# Maturing a nanobody against a DUF968 domain-containing protein

The target is a DUF968 domain-containing protein from Gammaproteobacteria; the sequence may cover only one domain of it. The binder is a nanobody of 121 residues, numbered here sequentially along the chain rather than by an antibody scheme. Every structure and ranking below came out of a structure prediction model, and none has been tested at the bench.

Target sequence: MIPKSKAWRSERYLAWVRSLPCCMTGEEGCEAHHVIGLGWGLSGWGLKAPDSFVMPLTPWAHRMVHQRAEWQPWQVEWLQQTIRAGLTEFANDPDIREQLTHALAFIAAREGATA

Starting design: QVQLQESGGGLVQAGGSLRLSCAASRSIPNIYQSNWYRQPPGMQRELVATINSDGGAVYADSVKGRFTISRDRARNTVYLQMNSLKPEDTGVYYCNAVQDLNGLMNFRRYWGQGTQVTVSS

In its modelled pose, the starting design gripped two neighbouring parts of the target: the loop from L20 to E28, and a helical surface rich in tryptophan (W60, W71, W74).

CDR1 worked mostly on the loop. Binder Y32 hydrogen-bonded to the backbone of target C23 and to the side chain of Q81, Q33 bonded to the backbone of C23 and M24, and N35 to the backbone of T25. Framework residue Y37 hydrogen-bonded to E27.

CDR2 faced the tryptophans, with N52 against W74 and V58 among M24, W60 and W71. Beside it, framework residue D61 formed a salt bridge with target R68, while K64 lay close to that same arginine despite the like charge.

CDR3 covered the other side. L104 lay against R84 and A85, M105 against L20 and Q81, and F107 against P21 and G26. R109 paired with E28 and hydrogen-bonded to the backbone of G26.

Each mutant below was built on the best design so far, called the incumbent, and compared with it. The starting design was the first incumbent.

## 1. F107N

This mutation replaced the CDR3 phenylalanine that rested on target P21 and G26. An aromatic side chain became a small polar one.

The mutant ranked worse than the starting design, which remained the incumbent. The model did not settle on a reliable placement, so the contacts of N107 are unknown. A likely reason is that asparagine offers too little greasy surface to cover the proline.

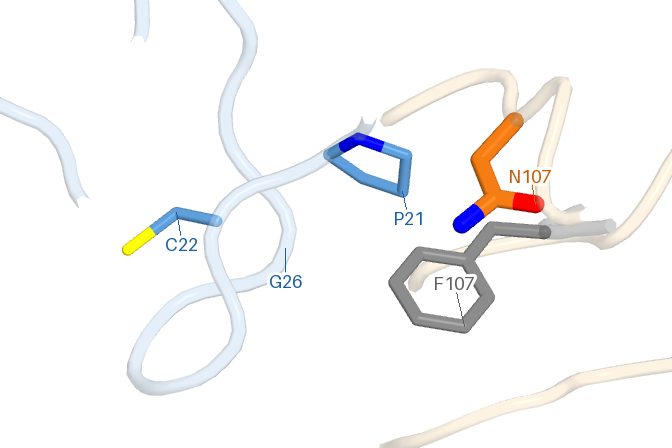
F107N in close-up, with the old side chain in gray, the new one in orange and target residues P21, C22 and G26 in blue. In every panel, a dashed line is a polar contact in that particular model; the description keeps to bonds found in a majority of the models.

## 2. N52K and F107Y

Two mutations were made together. N52, in CDR2, lay against target W74; F107, in CDR3, covered P21 and G26. The first change introduced a positive charge, and the second added a hydroxyl group to an aromatic ring.

By the score, this mutant was inferior, and the incumbent stood. No trustworthy pose came back for either new side chain. The added polarity at both sites may have been unwelcome, but the pair cannot show which mutation did the harm.

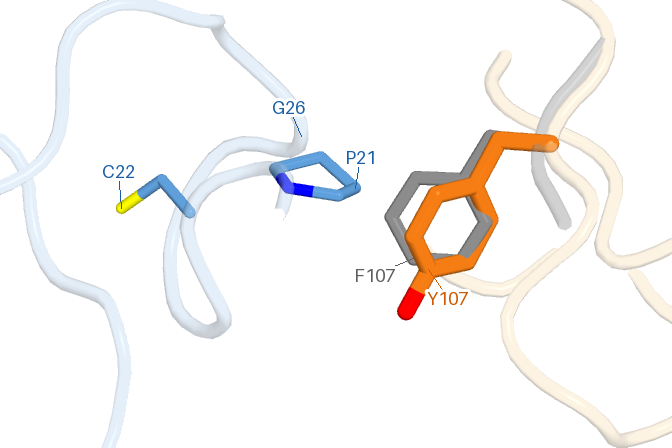
F107Y laid onto the earlier design's pose, with target residues P21, C22 and G26.

## 3. N52D

Here N52 changed alone. Aspartate is almost the same size as asparagine but carries a negative charge, so this was close to a pure test of charge beside target W74.

The modelled interface deteriorated, and the starting design was kept. The new residue's contacts could not be read with confidence. Since size hardly changed, the likeliest culprit is the charge, which suits the face of a tryptophan less well than a neutral amide.

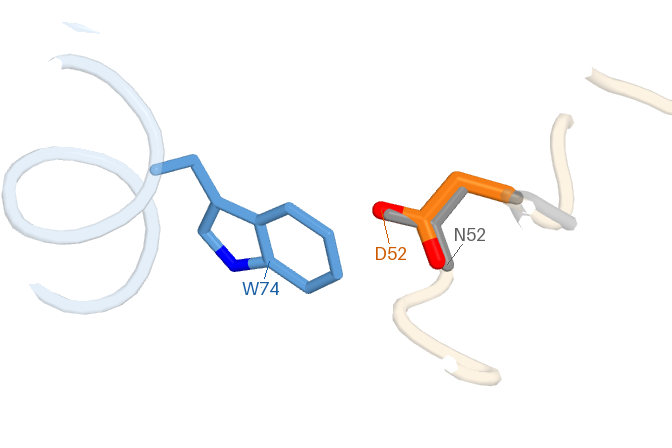
N52D laid onto the earlier design's pose, with target residue W74.

## 4. N52Y and A57V

This mutant put a large aromatic residue at position 52, against target W74, and a slightly bigger aliphatic one at position 57. The original A57 only just reached W71.

The pair is predicted to bind more weakly than the incumbent, so neither mutation was carried forward. The model was again unsure where the new side chains would go. Tyrosine could in principle stack on a tryptophan, but it may have been too bulky for the space N52 occupied; A57V could also have contributed.

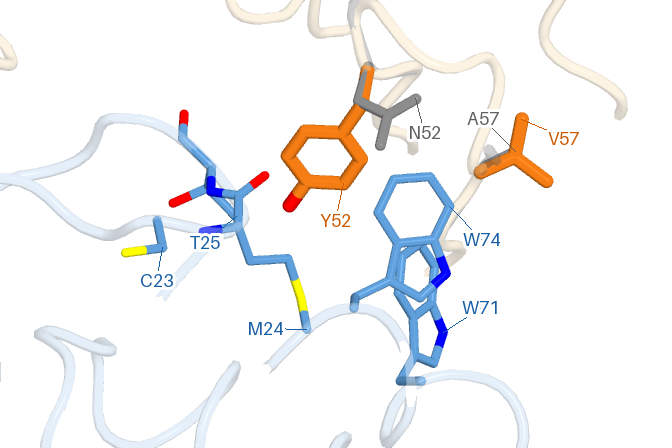
N52Y and A57V laid onto the earlier design's pose, with target residues C23, M24, T25, W71 and W74.

## 5. N35D

N35 sits in CDR1, where its side chain hydrogen-bonded to the backbone of target T25. The mutation kept the size and shape of the residue but made it negatively charged.

The change is expected to hurt: the mutant ranked below the starting design, which stayed in place. Whether D35 kept the bond to T25 cannot be said, because the prediction gave no dependable pose. A charged group generally costs more to bury against a protein than a neutral amide does, which would fit the result.

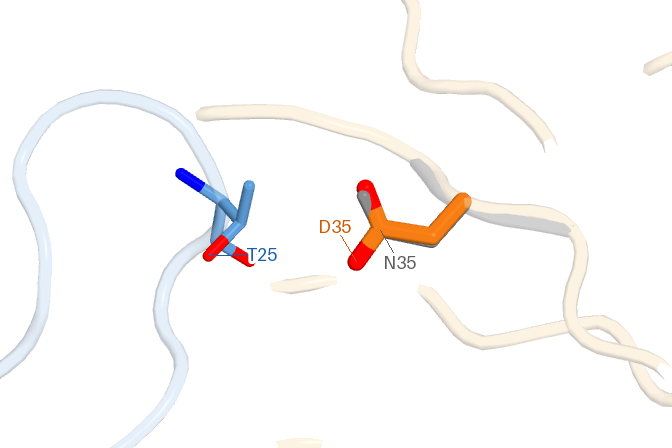
N35D laid onto the earlier design's pose, with target residue T25.

## 6. V58I and R109Y

V58, in CDR2, nestled among target M24, W60 and W71, and isoleucine made it slightly larger. R109, in CDR3, formed a salt bridge with E28 and a hydrogen bond to the backbone of G26; tyrosine put a neutral aromatic ring there instead.

This double mutant ranked worse, leaving the incumbent unchanged. Its contacts were too uncertain to interpret. A bulky ring may fit poorly where a flexible, charged chain had been, though the larger residue at 58 is an equally open explanation.

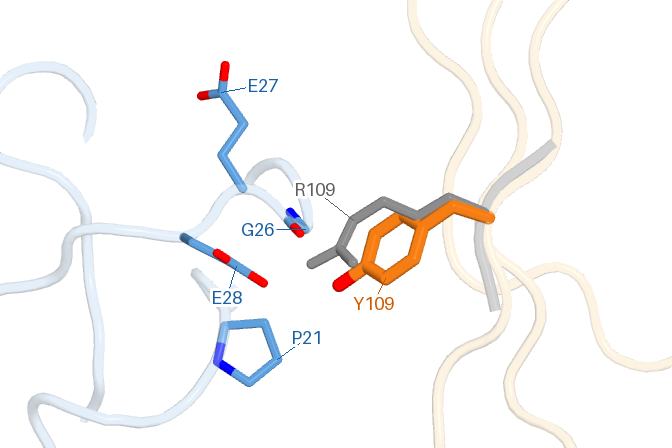
R109Y laid onto the earlier design's pose, with target residues P21, G26, E27 and E28.

## 7. Y32E and Y59R

Y32 was one of the busiest CDR1 residues, packing on target C23 and Q81 and hydrogen-bonding to both, through the backbone of C23 and the side chain of Q81. Y59, in CDR2, merely came near M64 and R68. The mutations replaced one tyrosine with an acid and the other with a base.

The score placed this mutant below the starting design, so both tyrosines stayed. No firm pose was available to show what E32 or R59 touched. Losing an aromatic ring at 32 and putting a positive charge near target R68 are both plausible costs, and the two cannot be separated.

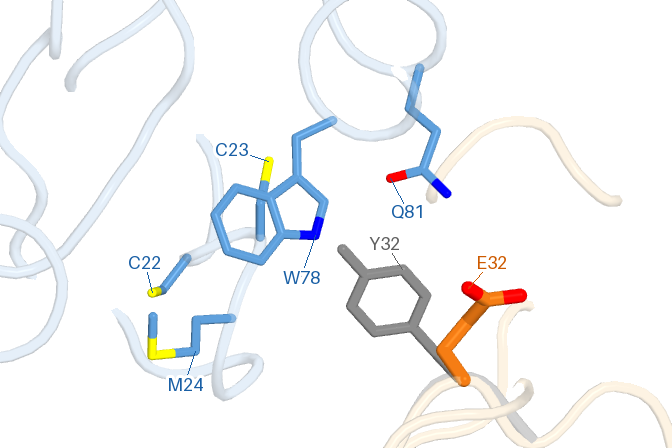
Y32E laid onto the earlier design's pose, with target residues C22, C23, M24, W78 and Q81.

## 8. V58F and R109E

The same two positions as in mutant 6 changed again. Phenylalanine replaced the valine among M24, W60 and W71, and glutamate replaced the arginine that paired with target E28.

The mutant is predicted to bind more weakly, and the starting design remained the incumbent. The model left the new contacts unresolved. Swapping R109 for an acid turns an attraction to E28 into a likely repulsion, but the much larger side chain at 58 may share the blame.

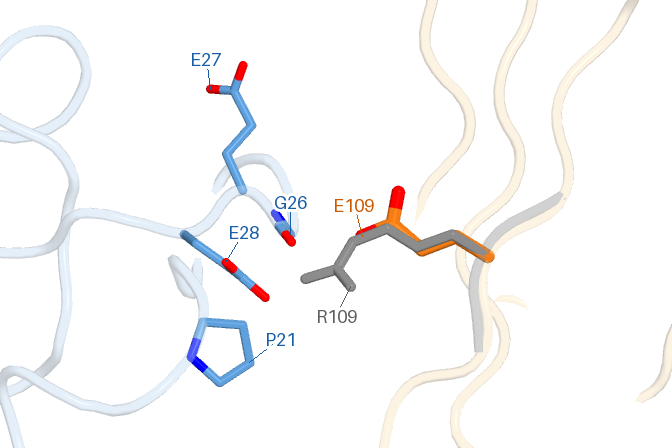
R109E laid onto the earlier design's pose, with target residues P21, G26, E27 and E28.

## 9. V58A

V58 changed alone, this time to something smaller. The valine packed on target M24, W60 and W71; alanine keeps the greasy character but gives up most of the bulk.

The modelled interface improved by a large margin, and V58A became part of the new incumbent. A58 touched only W71, and Q33 lost its hydrogen bond to the backbone of C23, while M105 gained packing on P21. The contact list therefore does not account for so large a gain. One possibility is that a smaller side chain let the surrounding loops settle better.

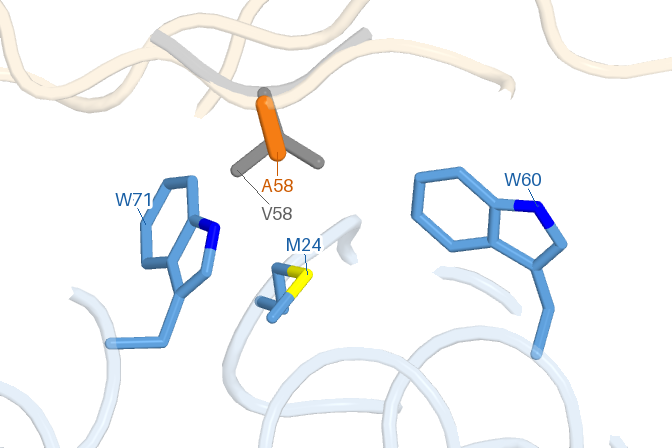
V58A in close-up, with target residues M24, W60 and W71.

## 10. Y32F and A57V

Y32F removed only the hydroxyl group of the CDR1 tyrosine, which hydrogen-bonded to Q81 and the backbone of C23 on the target. A57V enlarged a CDR2 residue that just reached W71.

This mutant was far inferior by the score, so the incumbent with A58 was kept. F32 still packed on C23 and Q81, but both hydrogen bonds were gone. V57 came only within grazing distance of W74, and M105 lost its contact with P21. The missing polar bonds are a natural suspect, with the caveat that A57V came along too.

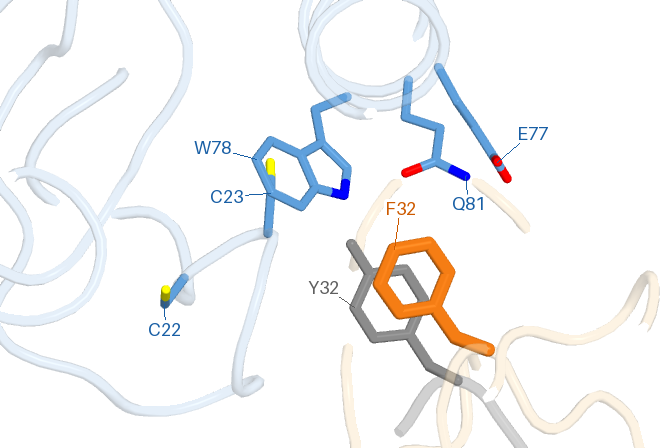
Y32F in close-up, with target residues C22, C23, E77, W78 and Q81.

## 11. Y59E and N106D

Both mutations introduced negative charge. Y59 lay at the edge of CDR2, only brushing target W60 and M64, and N106, in CDR3, had no steady contact with the target.

The mutant ranked better and became the incumbent, carrying both changes forward. E59 sat near W60 and R68 without a firm contact, and D106 still touched nothing steadily. Elsewhere, T50 gained packing on W60 and M105 on L20, while K64 lost a salt bridge with E70. An acid near the positively charged R68 may help, but N106D cannot be ruled out as the source of the gain.

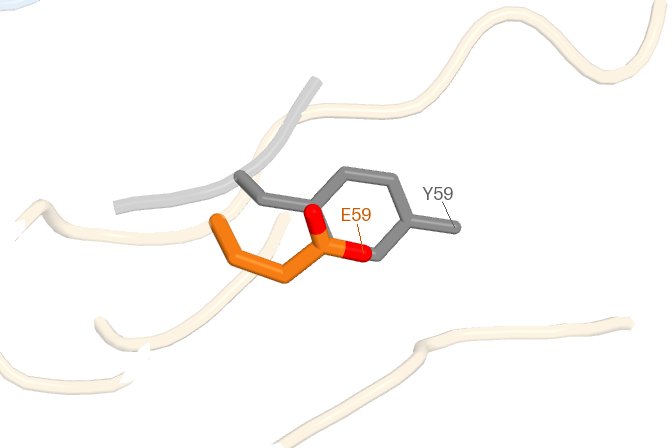
Y59E in close-up; no target residue is close enough to be drawn.

## 12. D54N and R109F

D54, in CDR2, packed on target W74 but lay close to the like-charged E77; asparagine removed that charge. R109F replaced the arginine bound to E28 and the backbone of G26 with a large greasy ring.

The pair is expected to hurt badly, and the incumbent was retained. N54 still packed on W74. F109 kept only packing on G26, without the salt bridge or hydrogen bond, and M105 lost L20. A large aromatic ring may be a poor match for the acidic surroundings of E28, although the mutant does not isolate that effect.

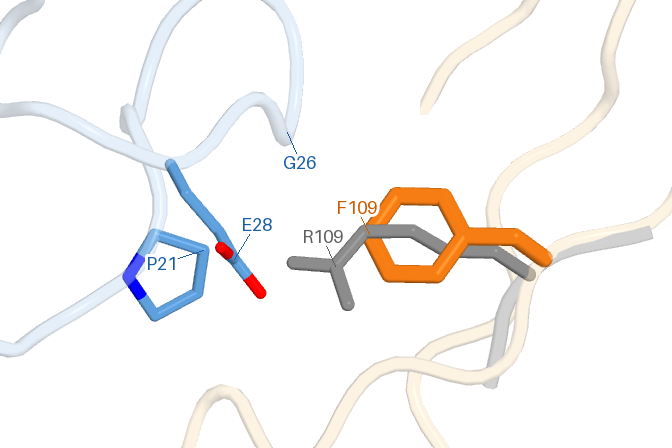
R109F in close-up, with target residues P21, G26 and E28.

## 13. Q33A and D54A

Two polar side chains were cut back to alanine. In the incumbent, Q33 packed on target M24 and T25 and hydrogen-bonded to the backbone of M24, while D54 packed on W74 near the acidic E77.

By the score, the trimmed mutant was superior, so both alanines entered the incumbent. A33 kept its packing on T25 but lost the hydrogen bond, and A54 still lay against W74. T50 gained packing on M24, while M105 gave up L20. Relief from the like charge of E77 may have outweighed the lost bond, but the separate contributions are unknown.

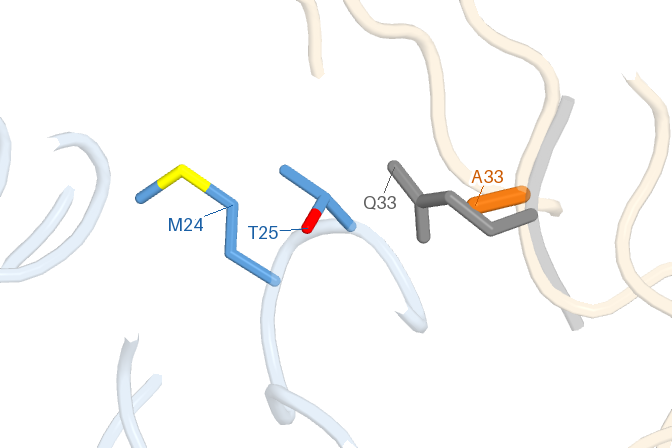
Q33A in close-up, with target residues M24 and T25.

## 14. A58T

This mutation returned to position 58, where A58 packed on target W71. Threonine is close to the original valine in size but carries a hydroxyl group.

The mutant ranked level with the incumbent, which kept its place. T58 packed on W60, M64 and W71 and hydrogen-bonded to R68, yet these extra contacts brought no predicted gain. Bulk alone therefore does not explain position 58; threonine's polar group may offset the cost of its size.

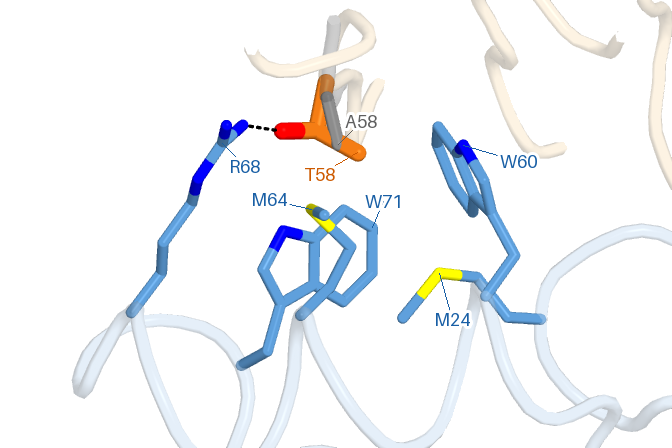
A58T in close-up, with target residues M24, W60, M64, R68 and W71.

## 15. T50Q and F107I

T50, in CDR2, packed on target M24, T25 and W60, and glutamine made it longer and more polar. F107I swapped the CDR3 ring over P21 and G26 for a branched aliphatic side chain.

The modelled interface deteriorated sharply, and neither change was adopted. Q50 kept only M24, and I107 only P21. The loss of packing at both sites is a reasonable explanation, but not one that can be assigned to a single residue.

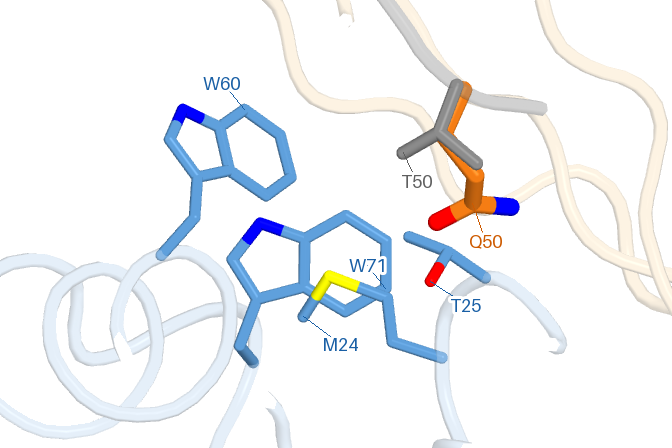
T50Q in close-up, with target residues M24, T25, W60 and W71.

## 16. G56D

G56 lies in CDR2, where it hardly met target W71 and W74. Aspartate gave this position a side chain, along with a negative charge.

The ranking was essentially unchanged, so the incumbent kept its glycine. D56 packed on both tryptophans and hydrogen-bonded to W74. The charge, or the flexibility lost with glycine, may have cancelled the benefit of those contacts.

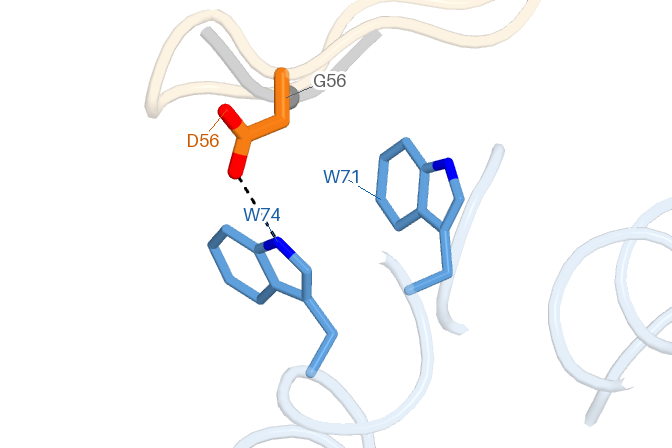
G56D in close-up, with target residues W71 and W74.

## 17. R109V

R109 changed alone here. The arginine held its salt bridge with target E28 and its hydrogen bond to the backbone of G26; valine is small, neutral and greasy.

The mutant was on a par with the incumbent, and R109 was retained. V109 had no steady contact with the target, while L104 gained packing on R84. The arginine's visible bonds thus seem to add little net benefit in the model, perhaps because holding a charged side chain in place has its own cost.

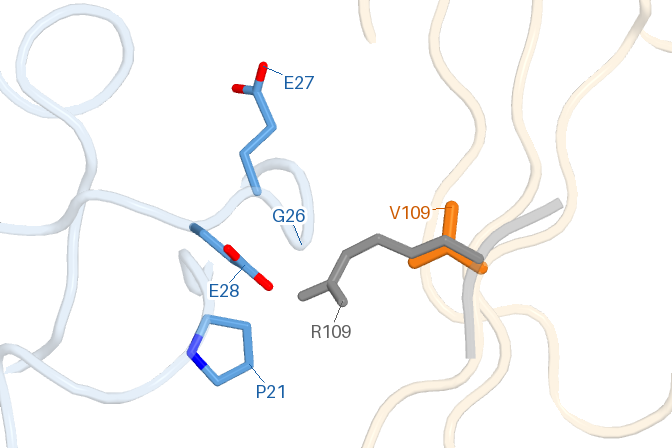
R109V in close-up, with target residues P21, G26, E27 and E28.

## The final design

The best design overall was mutant 13, which carries Q33A, D54A, V58A, Y59E and N106D. It ranked far better than the starting design, and its modelled interface is confident.

Final design: QVQLQESGGGLVQAGGSLRLSCAASRSIPNIYASNWYRQPPGMQRELVATINSAGGAAEADSVKGRFTISRDRARNTVYLQMNSLKPEDTGVYYCNAVQDLNGLMDFRRYWGQGTQVTVSS

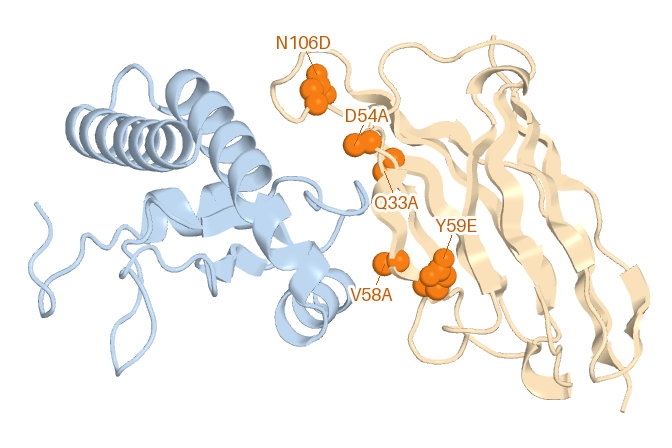
The whole final complex, with the target in pale blue, the binder in pale orange and the side chains that differ from the start as orange spheres.

## What this target wants from a binder

The predictions favor a binder that fits closely around the L20–E28 loop and lays small side chains on the tryptophan-rich helices.

On the loop side, N35 should stay a neutral amide, since adding a charge alone ranked worse. Y32 looks best as tyrosine, combining a ring with hydrogen bonds, though its replacements were always tested in pairs. F107 favors a large aromatic side chain over P21 and G26: asparagine alone ranked worse, while tyrosine and isoleucine did so only alongside other changes.

On the tryptophan side, N52 should remain small and neutral against W74. Aspartate failed there alone, and lysine and tyrosine failed in pairs. Position 58 favors alanine, with threonine equally good; valine was much worse than alanine, and the larger isoleucine and phenylalanine did poorly in company. T50 appears worth keeping, on the evidence of one double mutant.

Charge matters at the edges. An acid at 59, near R68, and alanines at 33 and 54, the latter near E77, came with improvements, but each arrived in a pair. Position 109 tolerates valine as well as arginine, while aromatic or acidic residues there appeared only in mutants that ranked worse. Position 56 accepts glycine or aspartate.

The things to avoid are charge against W74 or the T25 backbone, and bulk added to CDR2 for its own sake. More contacts did not reliably mean a better ranking: A58T and G56D both gained them without moving ahead, and V58A improved greatly while touching less at its own position.